The target is a DUF924 domain-containing protein from Pseudomonadota.

Target sequence: MAAYEDARADKMEQWKQQPESALALAILFDQFPRNMFRGSPRSFESDGLARDVAAQALDHDFDRQLSPEQRQFFYLPFMHSENLNDQKRCVDLYEKLGDEFASDFARQHHDIIERFGRFPHRNQVLGRDTTLEEAEFLKDHAGF

Starting minibinder sequence: QLSEPFREFARRLGRYALLNMELTEAVKESDPDDLVSAVMKAFKRFGSRDIDEKDREVDRMLESGEFDKLKRYSIFAD

The predicted pose of the binder on its target:
Amino acid sequence: MAAYEDARADKMEQWKQQPESALALAILFDQFPRNMFRGSPRSFESDGLARDVAAQALDHDFDRQLSPEQRQFFYLPFMHSENLNDQKRCVDLYEKLGDEFASDFARQHHDIIERFGRFPHRNQVLGRDTTLEEAEFLKDHAGF
Amino acid sequence: QLSEPFREFARRLGRYALLNMELTEAVKESDPDDLVSAVMKAFKRFGSRDIDEKDREVDRMLESGEFDKLKRYSIFAD
């Protein structure tokens, strides 16, 4: 908890400069809130910070210095993005990783954003009105 | 009674979720100064575990009705 609070307060900016500390930040911003605050808008509150860390890490090829198991934590912030270009980037990254199981999840996320521009299953938690088309989609798609 | 394709899916998803559970605990319990070391140690500890042992853990959770708990730690989740 202390590390998460410090990171959100911009106290760990230099951590973006090395592969292992950048990896720790990406996990802290993308995964930790989802695991601690599930069912709350707080699950997504650091998603922008996670994408910033991941984008900088990829610009410096930090993922190539890590194991396949580790490097995908730089890709997940893009899988969780409601931006279509981020989704396209994520699909490309997972295809290069060579993990077809994970790539299938990346394509599923991409296809939802391509169709709706957002993740309909977040609407209730985020207080967003669900469209008729999204409601029909949700009848058959409870989540990932 | 679960189909073999579903069991294989559950094992694949479950191994990702088990890793994420270890990472979450490492982050939760760490002071800022220890965070990087704790995260890297969690990866090393998880990576050293036999894949058959990991799959048995997932199978146990599936059989005891705990798979939904495991799915909530999926790295692919919302």
């Amino acid at each position: 908890m202390a590390a998460y609070e410090d990171a959100r307060a911009d106290k760990m900016e230099q951590w973006k400069q090395q592969p292992e500390s950048a990896l720790a930040l990406a996990i802290l911003f993308d995964q930790f809130p989802r695991n601690m605050f599930r069912g709350s808008p707080r699950s997504f509150e650091s998603d922008g910070l996670a994408r910033d860390v991941a984008a900088q890490a990829l610009d410096h090829d930090f993922d190539r210095q890590l194991s396949p198991e580790q490097r995908q934590f730089f890709y997940l912030p893009f899988m969780h993005s409601e931006n279509l270009n981020d989704q396209k980037r994520c699909v490309d990254l997972y295809e290069k990783l060579g993990d077809e199981f994970a790539s299938d999840f990346a394509r599923q996320h991409h296809d939802i954003i391509e169709r709706f521009g957002r993740f309909p299953h977040r609407n209730q938690v985020l207080g967003r009105d669900t469209t008729l088309e999204e409601a029909e989609f949700l009848k058959d798609h409870a989540g990932f | 009674q679960l189909s073999e394709p579903f069991r294989e899916f559950a094992r694949r998803l479950g191994r990702y979720a088990l890793l994420n559970m270890e990472l979450t605990e490492a982050v939760k319990e760490s002071d800022p100064d220890d965070l990087v070391s704790a995260v890297m140690k969690a990866f090393k500890r998880f990576g050293s575990r036999d894949i058959d042992e990991k799959d048995r853990e997932v199978d146990r959770m599936l059989e005891s009705g705990e798979f939904d708990k495991l799915k909530r730690y999926s790295i692919f989740a919302d």

All structures and changes in binding described here were computed, not measured.

Trial 1 took the starting design as its template and put glycine in place of Pro32, valine in place of Leu35 and tyrosine in place of Lys71. In the second helix, Pro32 had rested on the target's Ala2 and Ala3, and Leu35 on its Trp15 and Ala24; Lys71, in the fourth helix, had grazed its Phe144. This variant was predicted to keep its affinity, so the template stayed. Gly32 made only glancing contact, but Val35 met the target's Ala3 and Trp15, and Tyr71 its Gly143, perhaps offsetting the losses.

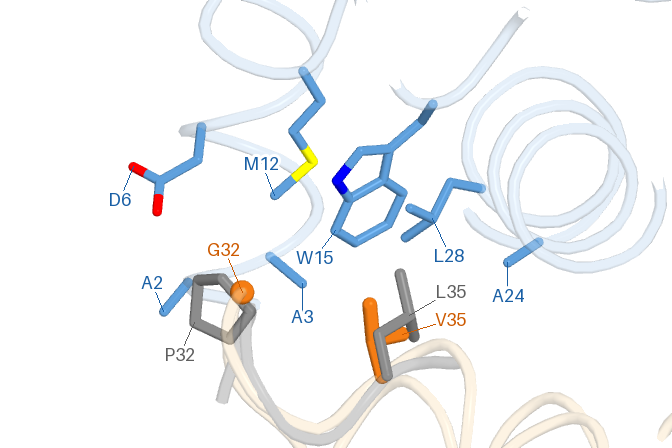
Valine in place of Leu35 and glycine in place of Pro32 near the target's Ala3 and Trp15, with old side chains gray, new ones orange and target residues blue. Here and below, any dashes link polar atoms that lie close in one sampled model; the text follows the consensus of the predictions, so the two can differ.

Trial 2 put alanine in place of Phe9, glycine in place of Leu19 and arginine in place of Lys71. In the first helix, Phe9 had lain against the target's Phe101 and Phe105, and Leu19 against its Glu69 and Phe73. Predicted binding was weaker than the template's. Neither small replacement held any lasting contact, though Arg71 hydrogen-bonded to the backbone of the target's Phe144. Lost hydrophobic packing was a likely cause, and glycine may also have loosened the helix.

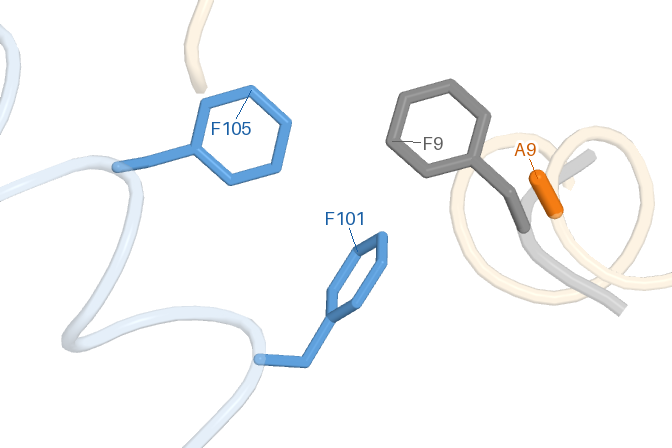
Alanine in place of Phe9, beside the target's Phe101 and Phe105.

Trial 3 put methionine in place of Arg12, valine in place of Pro32 and serine in place of Val36. Arg12 had formed a salt bridge with the target's Asp99 and touched its Phe101, while Val36 had covered its Trp15, Glu20 and Ser21. In silico, the edits left affinity about the same, and they were dropped. Met12 retained Phe101, Val32 met the target's Ala3 and Asp6, and Ser36 retained Trp15 and Ser21. The salt bridge from position 12 therefore seemed dispensable.

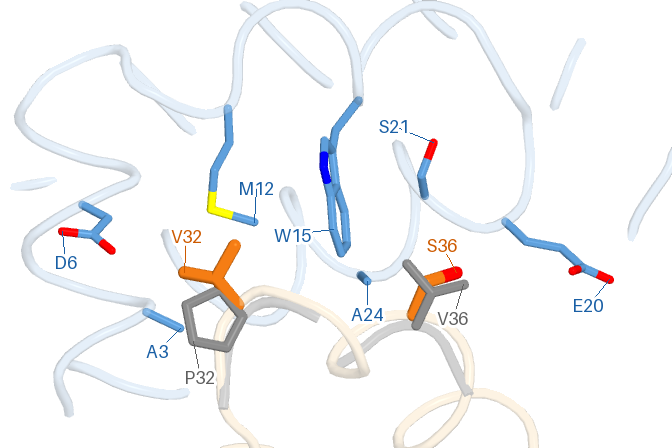
Valine in place of Pro32 and serine in place of Val36, near the target's Ala3, Asp6, Trp15 and Ser21.

Trial 4 put glutamine in place of Leu13, which had also contacted the target's Phe101 and Phe105. The variant kept its predicted affinity and was set aside. Gln13 touched only Phe101, while the binder's Tyr16 gained a hydrogen bond to the target's Gln72, possibly in compensation.

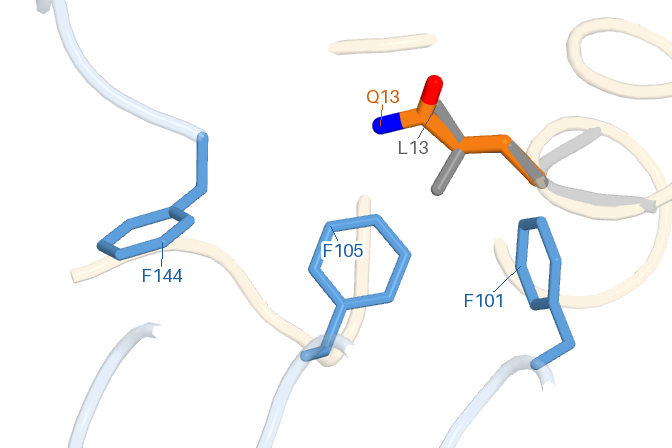
Glutamine in place of Leu13, with the target's Phe101 and Phe105.

Trial 5 put histidine in place of Thr24, a first-helix residue hydrogen-bonded to the target's Asn35. Modelled binding was on par with that of the template, which was retained. His24 gave up the bond but spread across the target's Phe32, Asn35 and Met36, apparently an even trade of polar contact for broader packing.

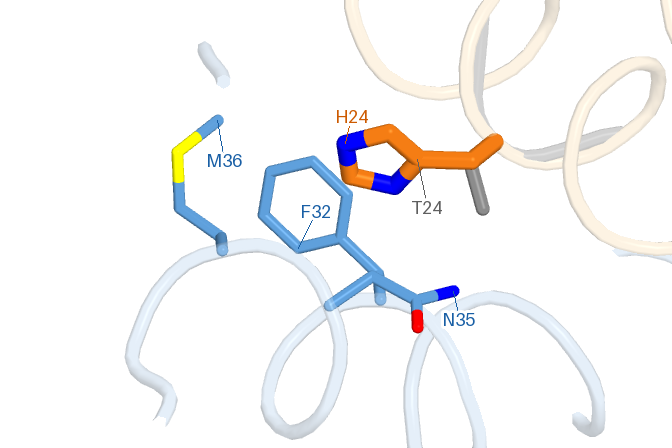
Histidine in place of Thr24, with the target's Phe32, Asn35 and Met36.

Trial 6 put aspartate in place of Ile75, in the binder's C-terminal loop. The isoleucine had nestled against the target's Gln31, Phe73 and Leu76, with a backbone hydrogen bond to its His80. In silico, the edit lowered affinity. Asp75 kept all of these except Gln31, but the binder's Asp78 lost a backbone bond to the target's Arg34. A carboxylate is costly to strip of water, and these hydrophobic neighbors probably offered little in return.

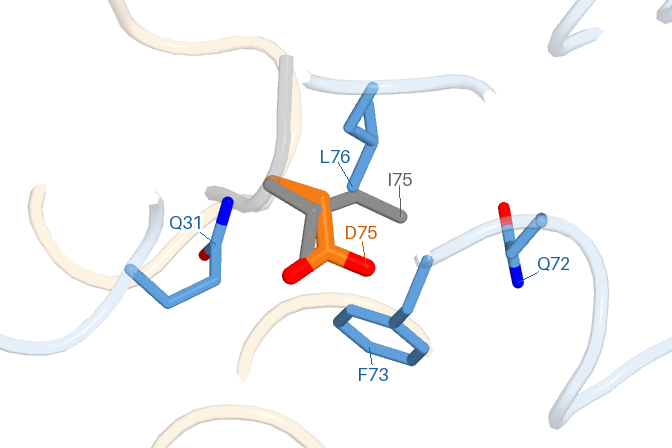
Aspartate in place of Ile75, with the target's Gln31, Phe73 and Leu76.

Trial 7 put lysine in place of Tyr16, which had leaned from the first helix onto the target's Gln72 and Phe101 and hydrogen-bonded to its Asp99. The variant gained predicted affinity and became the template. Lys16 hydrogen-bonded to Gln72 and took over the salt bridge to Asp99 from the binder's Arg12. A flexible, positive side chain at position 16 seemed well placed to satisfy both the acid and the amide.

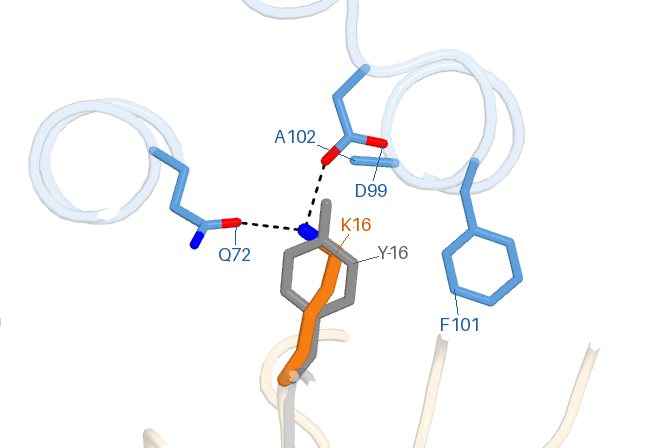
Lysine in place of Tyr16, with the target's Gln72, Asp99 and Phe101.

Trial 8 put arginine in place of both Met40 and Phe43, and glutamate in place of Ala77. In the second helix, Met40 had touched the target's Glu20, and Phe43 had sat among its Leu23, Ile27, Gln70 and Phe73; Ala77, in the terminal loop, had made only light contacts. Computed binding was far weaker than the template's. Both arginines formed salt bridges with Glu20, and the backbone of Glu77 bonded to the target's His80. However, Arg43 lost Leu23, Ile27 and Phe73, and several first-helix contacts disappeared. The new charge pairs probably could not repay the vacated hydrophobic pocket, although no edit was isolated.

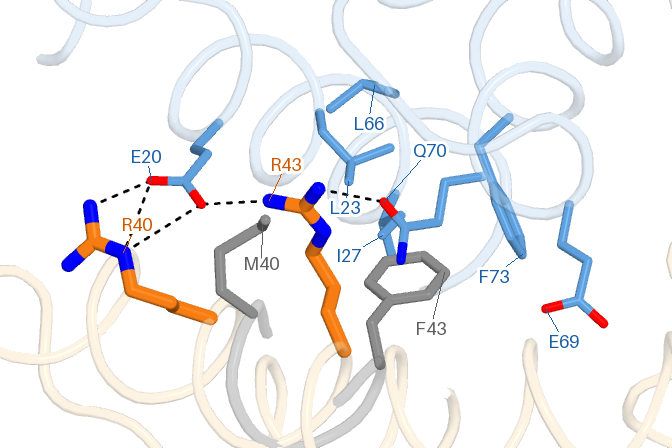
Arginine in place of Phe43 and Met40, with the target's Glu20, Leu23, Ile27, Gln70 and Phe73.

Trial 9 put isoleucine in place of both Thr24 and Val27, and proline in place of Ile75. Thr24 had bonded to the target's Asn35, Val27 had touched its Phe32, and Ile75 had contacted its Gln31, Phe73, Leu76 and His80. In silico, the edits raised affinity, and all three entered the template. Ile24 lay across the target's Gln31, Phe32 and Asn35, and the binder's Ile27 stayed on Phe32. Pro75 kept the packing against Phe73 and Leu76 and the backbone bonds to Gln31 and His80, while the binder's Phe76 gained contacts with the target's Leu76 and His80. Broader nonpolar packing or a loop stiffened by proline could explain the gain, but the credit could not be divided.

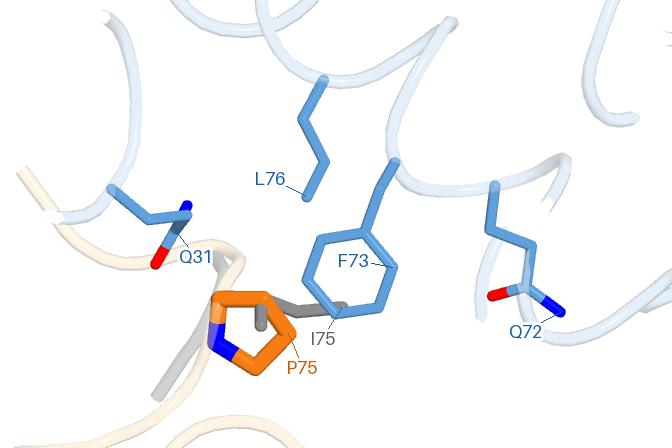
Proline in place of Ile75, with the target's Gln31, Phe73 and Leu76.

Trial 10 put arginine alone in place of Lys71, which had only brushed the target's Phe144. The variant was expected to keep its affinity and was not adopted. Arg71 was just as peripheral, suggesting that the other two edits had caused the predicted loss in trial 2.

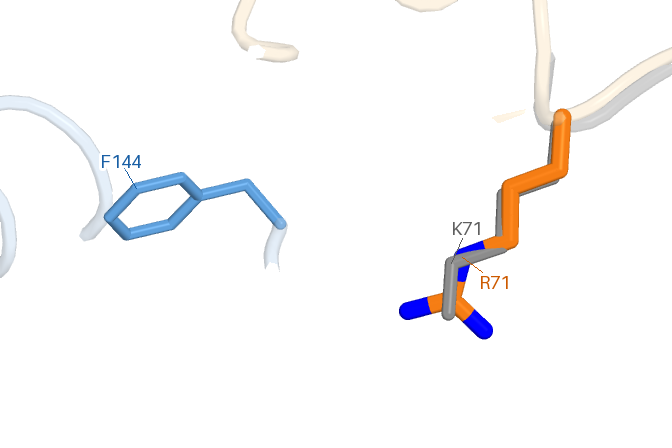
Arginine in place of Lys71, near the target's Phe144.

Trial 11 put aspartate in place of Tyr73, a fourth-helix residue in faint contact with the target's Asn35. Predicted binding matched that of the template, which stayed. Asp73 skimmed the target's Asn35 and Arg38 without forming a salt bridge, so it probably sat too far out for its charge to matter.

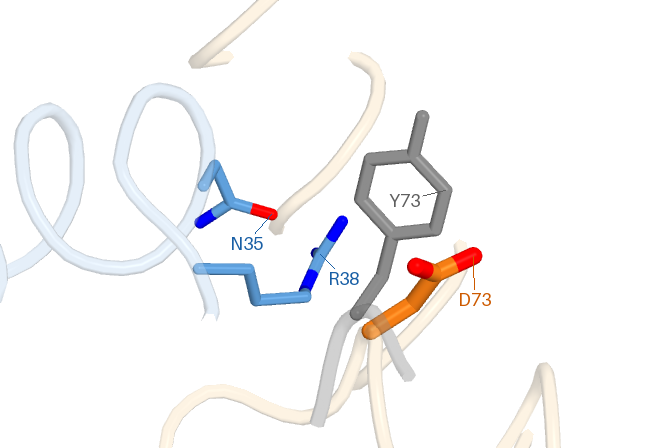
Aspartate in place of Tyr73, near the target's Asn35 and Arg38.

Trial 12 put methionine in place of Lys28, glutamate in place of Pro32 and arginine in place of Lys71. Lys28 had touched the target's Met36, Pro32 its Ala2 and Ala3, and Lys71, faintly, its Phe144. In silico, affinity hardly moved, and the edits were discarded. Met28 kept its partner and Arg71 remained marginal. Glu32 met the target's Ala3 and Met12 and approached its Asp6, where exposure to water may have softened the repulsion.

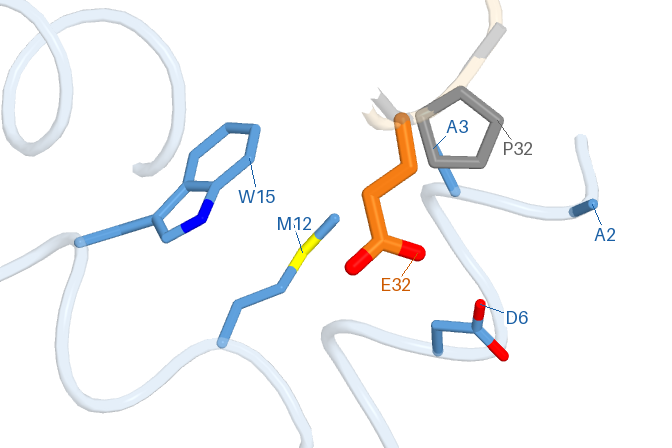
Glutamate in place of Pro32, with the target's Ala3, Asp6 and Met12.

Trial 13 put leucine in place of both Phe43 and Phe76, and isoleucine in place of Arg72. Phe43 had occupied its hydrophobic pocket, and Arg72 had stood near the target's like-charged Arg38. From the terminal loop, Phe76 had reached the target's Leu76, Met79, Phe101, Ala102 and Phe105, with backbone bonds to its His80 and His109. The variant lost predicted affinity. Leu43 retained only the target's Gln70, and the binder's new Leu76 lost both backbone bonds and the contact with the target's Leu76. Ile72 settled against Arg38 with a backbone bond, so the likelier explanation was that leucine underfilled one or both phenylalanine sites.

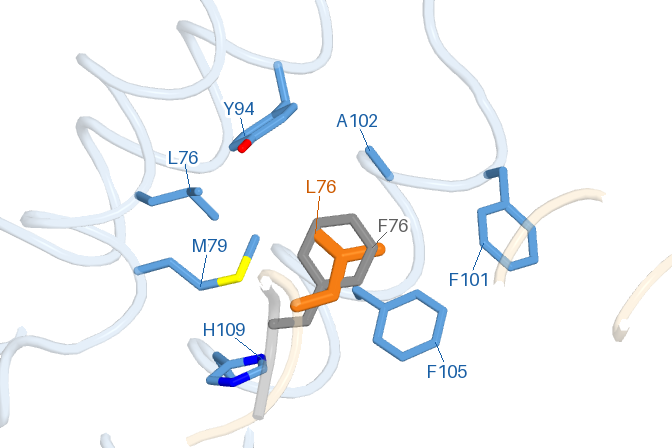
Leucine in place of Phe76, with the target's Leu76, Met79, Phe101, Phe105 and His109.

Trial 14 put methionine in place of Phe9, which had contacted the target's Phe101 and Phe105. Modelled binding was level with the template's, and the edit was left out. Met9 still reached Phe101, whereas the alanine of trial 2 had reached neither ring. A long nonpolar side chain seemed sufficient here.

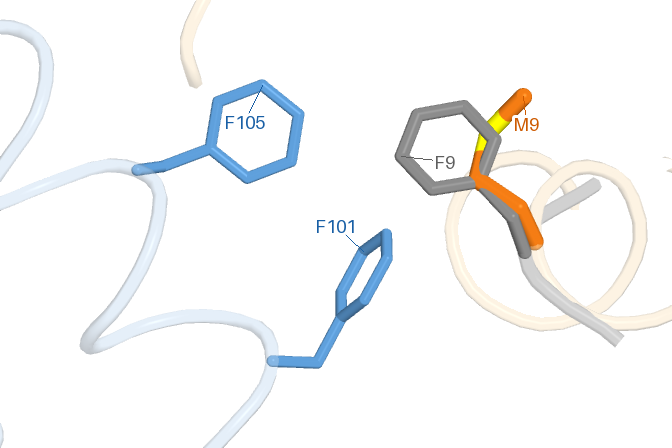
Methionine in place of Phe9, with the target's Phe101 and Phe105.

Trial 15 put glutamate in place of Lys16, alanine in place of Val39 and aspartate in place of Ser74. Lys16 had engaged the target's Gln72, Asp99 and Phe101, Val39 had touched its Ala24, and Ser74 had grazed its Gln31. In silico, the edits reduced affinity. Glu16 lost the lysine's contacts and faced Asp99 with the same charge, although the binder's Arg12 resumed its salt bridge. Ala39 drew back from Ala24, and Asp74 stayed marginal. Given trial 7, the charge reversal was the leading suspect.

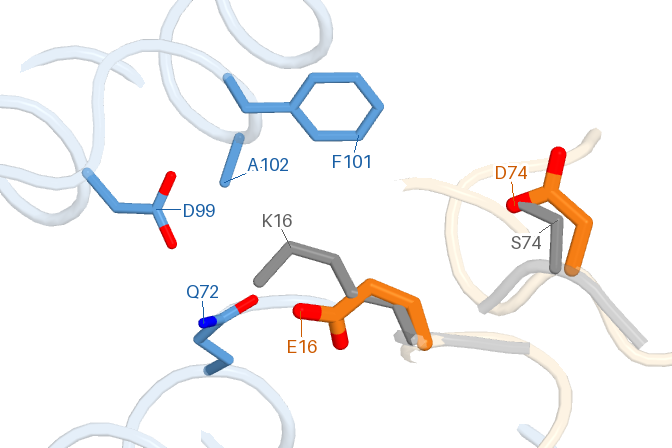
Glutamate in place of Lys16 and aspartate in place of Ser74, with the target's Gln72, Asp99 and Phe101.

Trial 16 put phenylalanine in place of Pro32, which had rested on the target's Ala2 and Ala3. The variant held its predicted affinity, leaving the template unchanged. Phe32 moved onto the target's Met12 and Trp15, and the binder's Asp78 gained a salt bridge to the target's Arg34. The contacts did not explain why this brought no benefit.

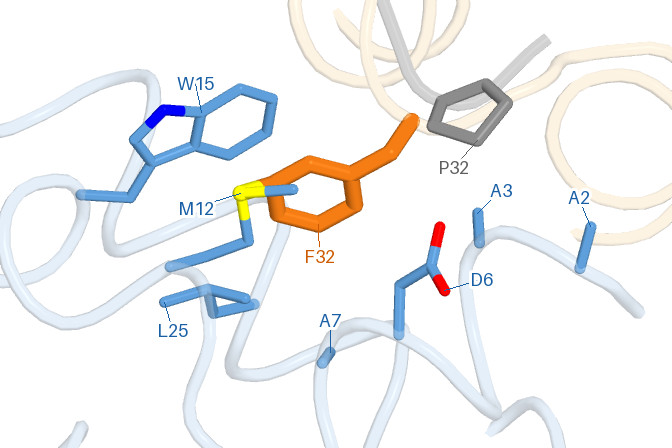
Phenylalanine in place of Pro32, with the target's Ala2, Ala3, Met12 and Trp15.

Trial 17 put serine in place of Ile24, methionine in place of Val36 and histidine in place of Phe43. Ile24 had covered the target's Gln31, Phe32 and Asn35, Val36 its Trp15, Glu20 and Ser21, and Phe43 its Leu23, Ile27, Gln70 and Phe73. Computed binding fell far below the template's. Met36 kept the valine's partners, but Ser24 retained only Asn35, through a hydrogen bond and packing, and His43 lost Leu23 and Ile27. The smaller, more polar side chains probably weakened two hydrophobic patches at once.

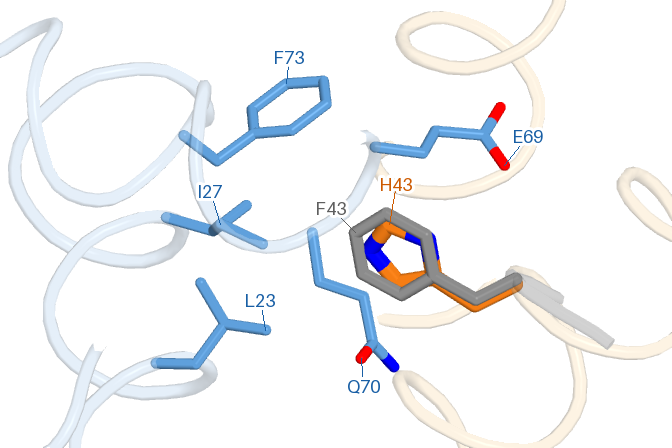
Histidine in place of Phe43, with the target's Leu23, Ile27, Gln70 and Phe73.

Trial 18 put lysine in place of Arg72, the fourth-helix residue near the target's Arg38. In silico, the edit did not appreciably alter affinity, and it was not kept. Lys72 made a backbone hydrogen bond to Arg38, as isoleucine had. Such a bond needs no particular side chain, which may explain the tolerance.

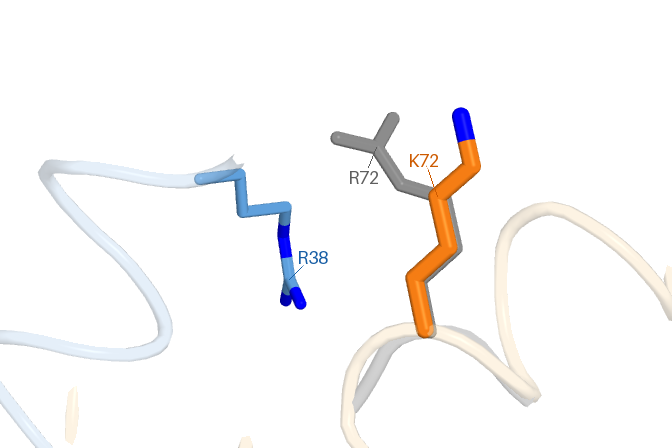
Lysine in place of Arg72, beside the target's Arg38.

Trial 19 put methionine in place of Ile24, which had spanned the target's Gln31, Phe32 and Asn35. The variant was predicted to keep its affinity, and the template stood. Met24 covered the same residues, suggesting that the exact shape of the nonpolar side chain mattered little.

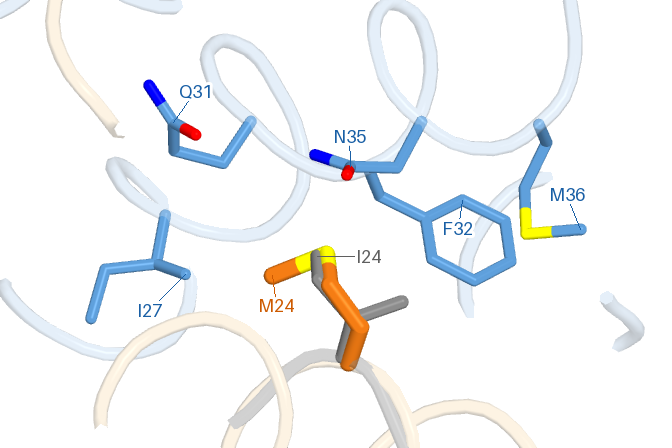
Methionine in place of Ile24, with the target's Gln31, Phe32 and Asn35.

The best design overall was the template from trial 9, with lysine in place of Tyr16, isoleucine in place of Thr24 and Val27, and proline in place of Ile75. Its interface was modelled with confidence, and it was predicted to bind more strongly than the starting design.

Final sequence: QLSEPFREFARRLGRKALLNMELIEAIKESDPDDLVSAVMKAFKRFGSRDIDEKDREVDRMLESGEFDKLKRYSPFAD

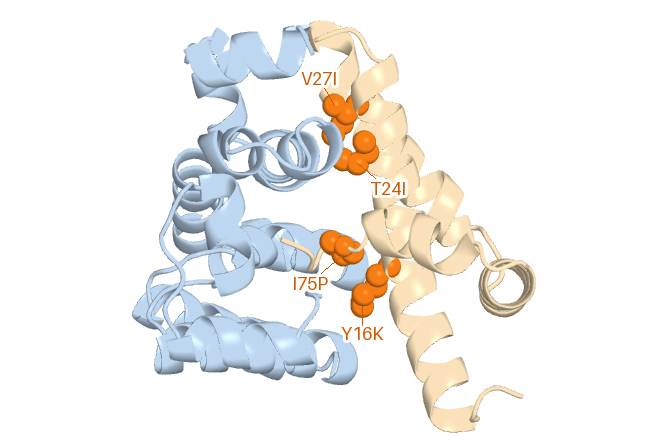
The final complex, with the target pale blue, the binder pale orange and the side chains that differ from the start as orange spheres.

The predictions favored phenylalanine at binder position 43, against the target's Leu23, Ile27 and Phe73, and at position 76, against its Met79, Phe101 and Phe105. Every variant replacing either had lower predicted affinity, though each carried other edits. They also favored lysine at binder position 16, between the target's Gln72 and Asp99, the only improvement traced to a single edit. Isoleucine or methionine suited binder position 24, beside the target's Phe32, in company with isoleucine at 27 and proline at 75, whose backbone bonded to the target's Gln31 and His80.

Binder position 32 accepted very different residues, and positions 13 and 71 to 73 tolerated modest change. The predictions argued against aspartate at 75 and, less directly, against an acid at 16, a polar or smaller residue at 43, and trimming the hydrophobic side chains at 9 and 19 together.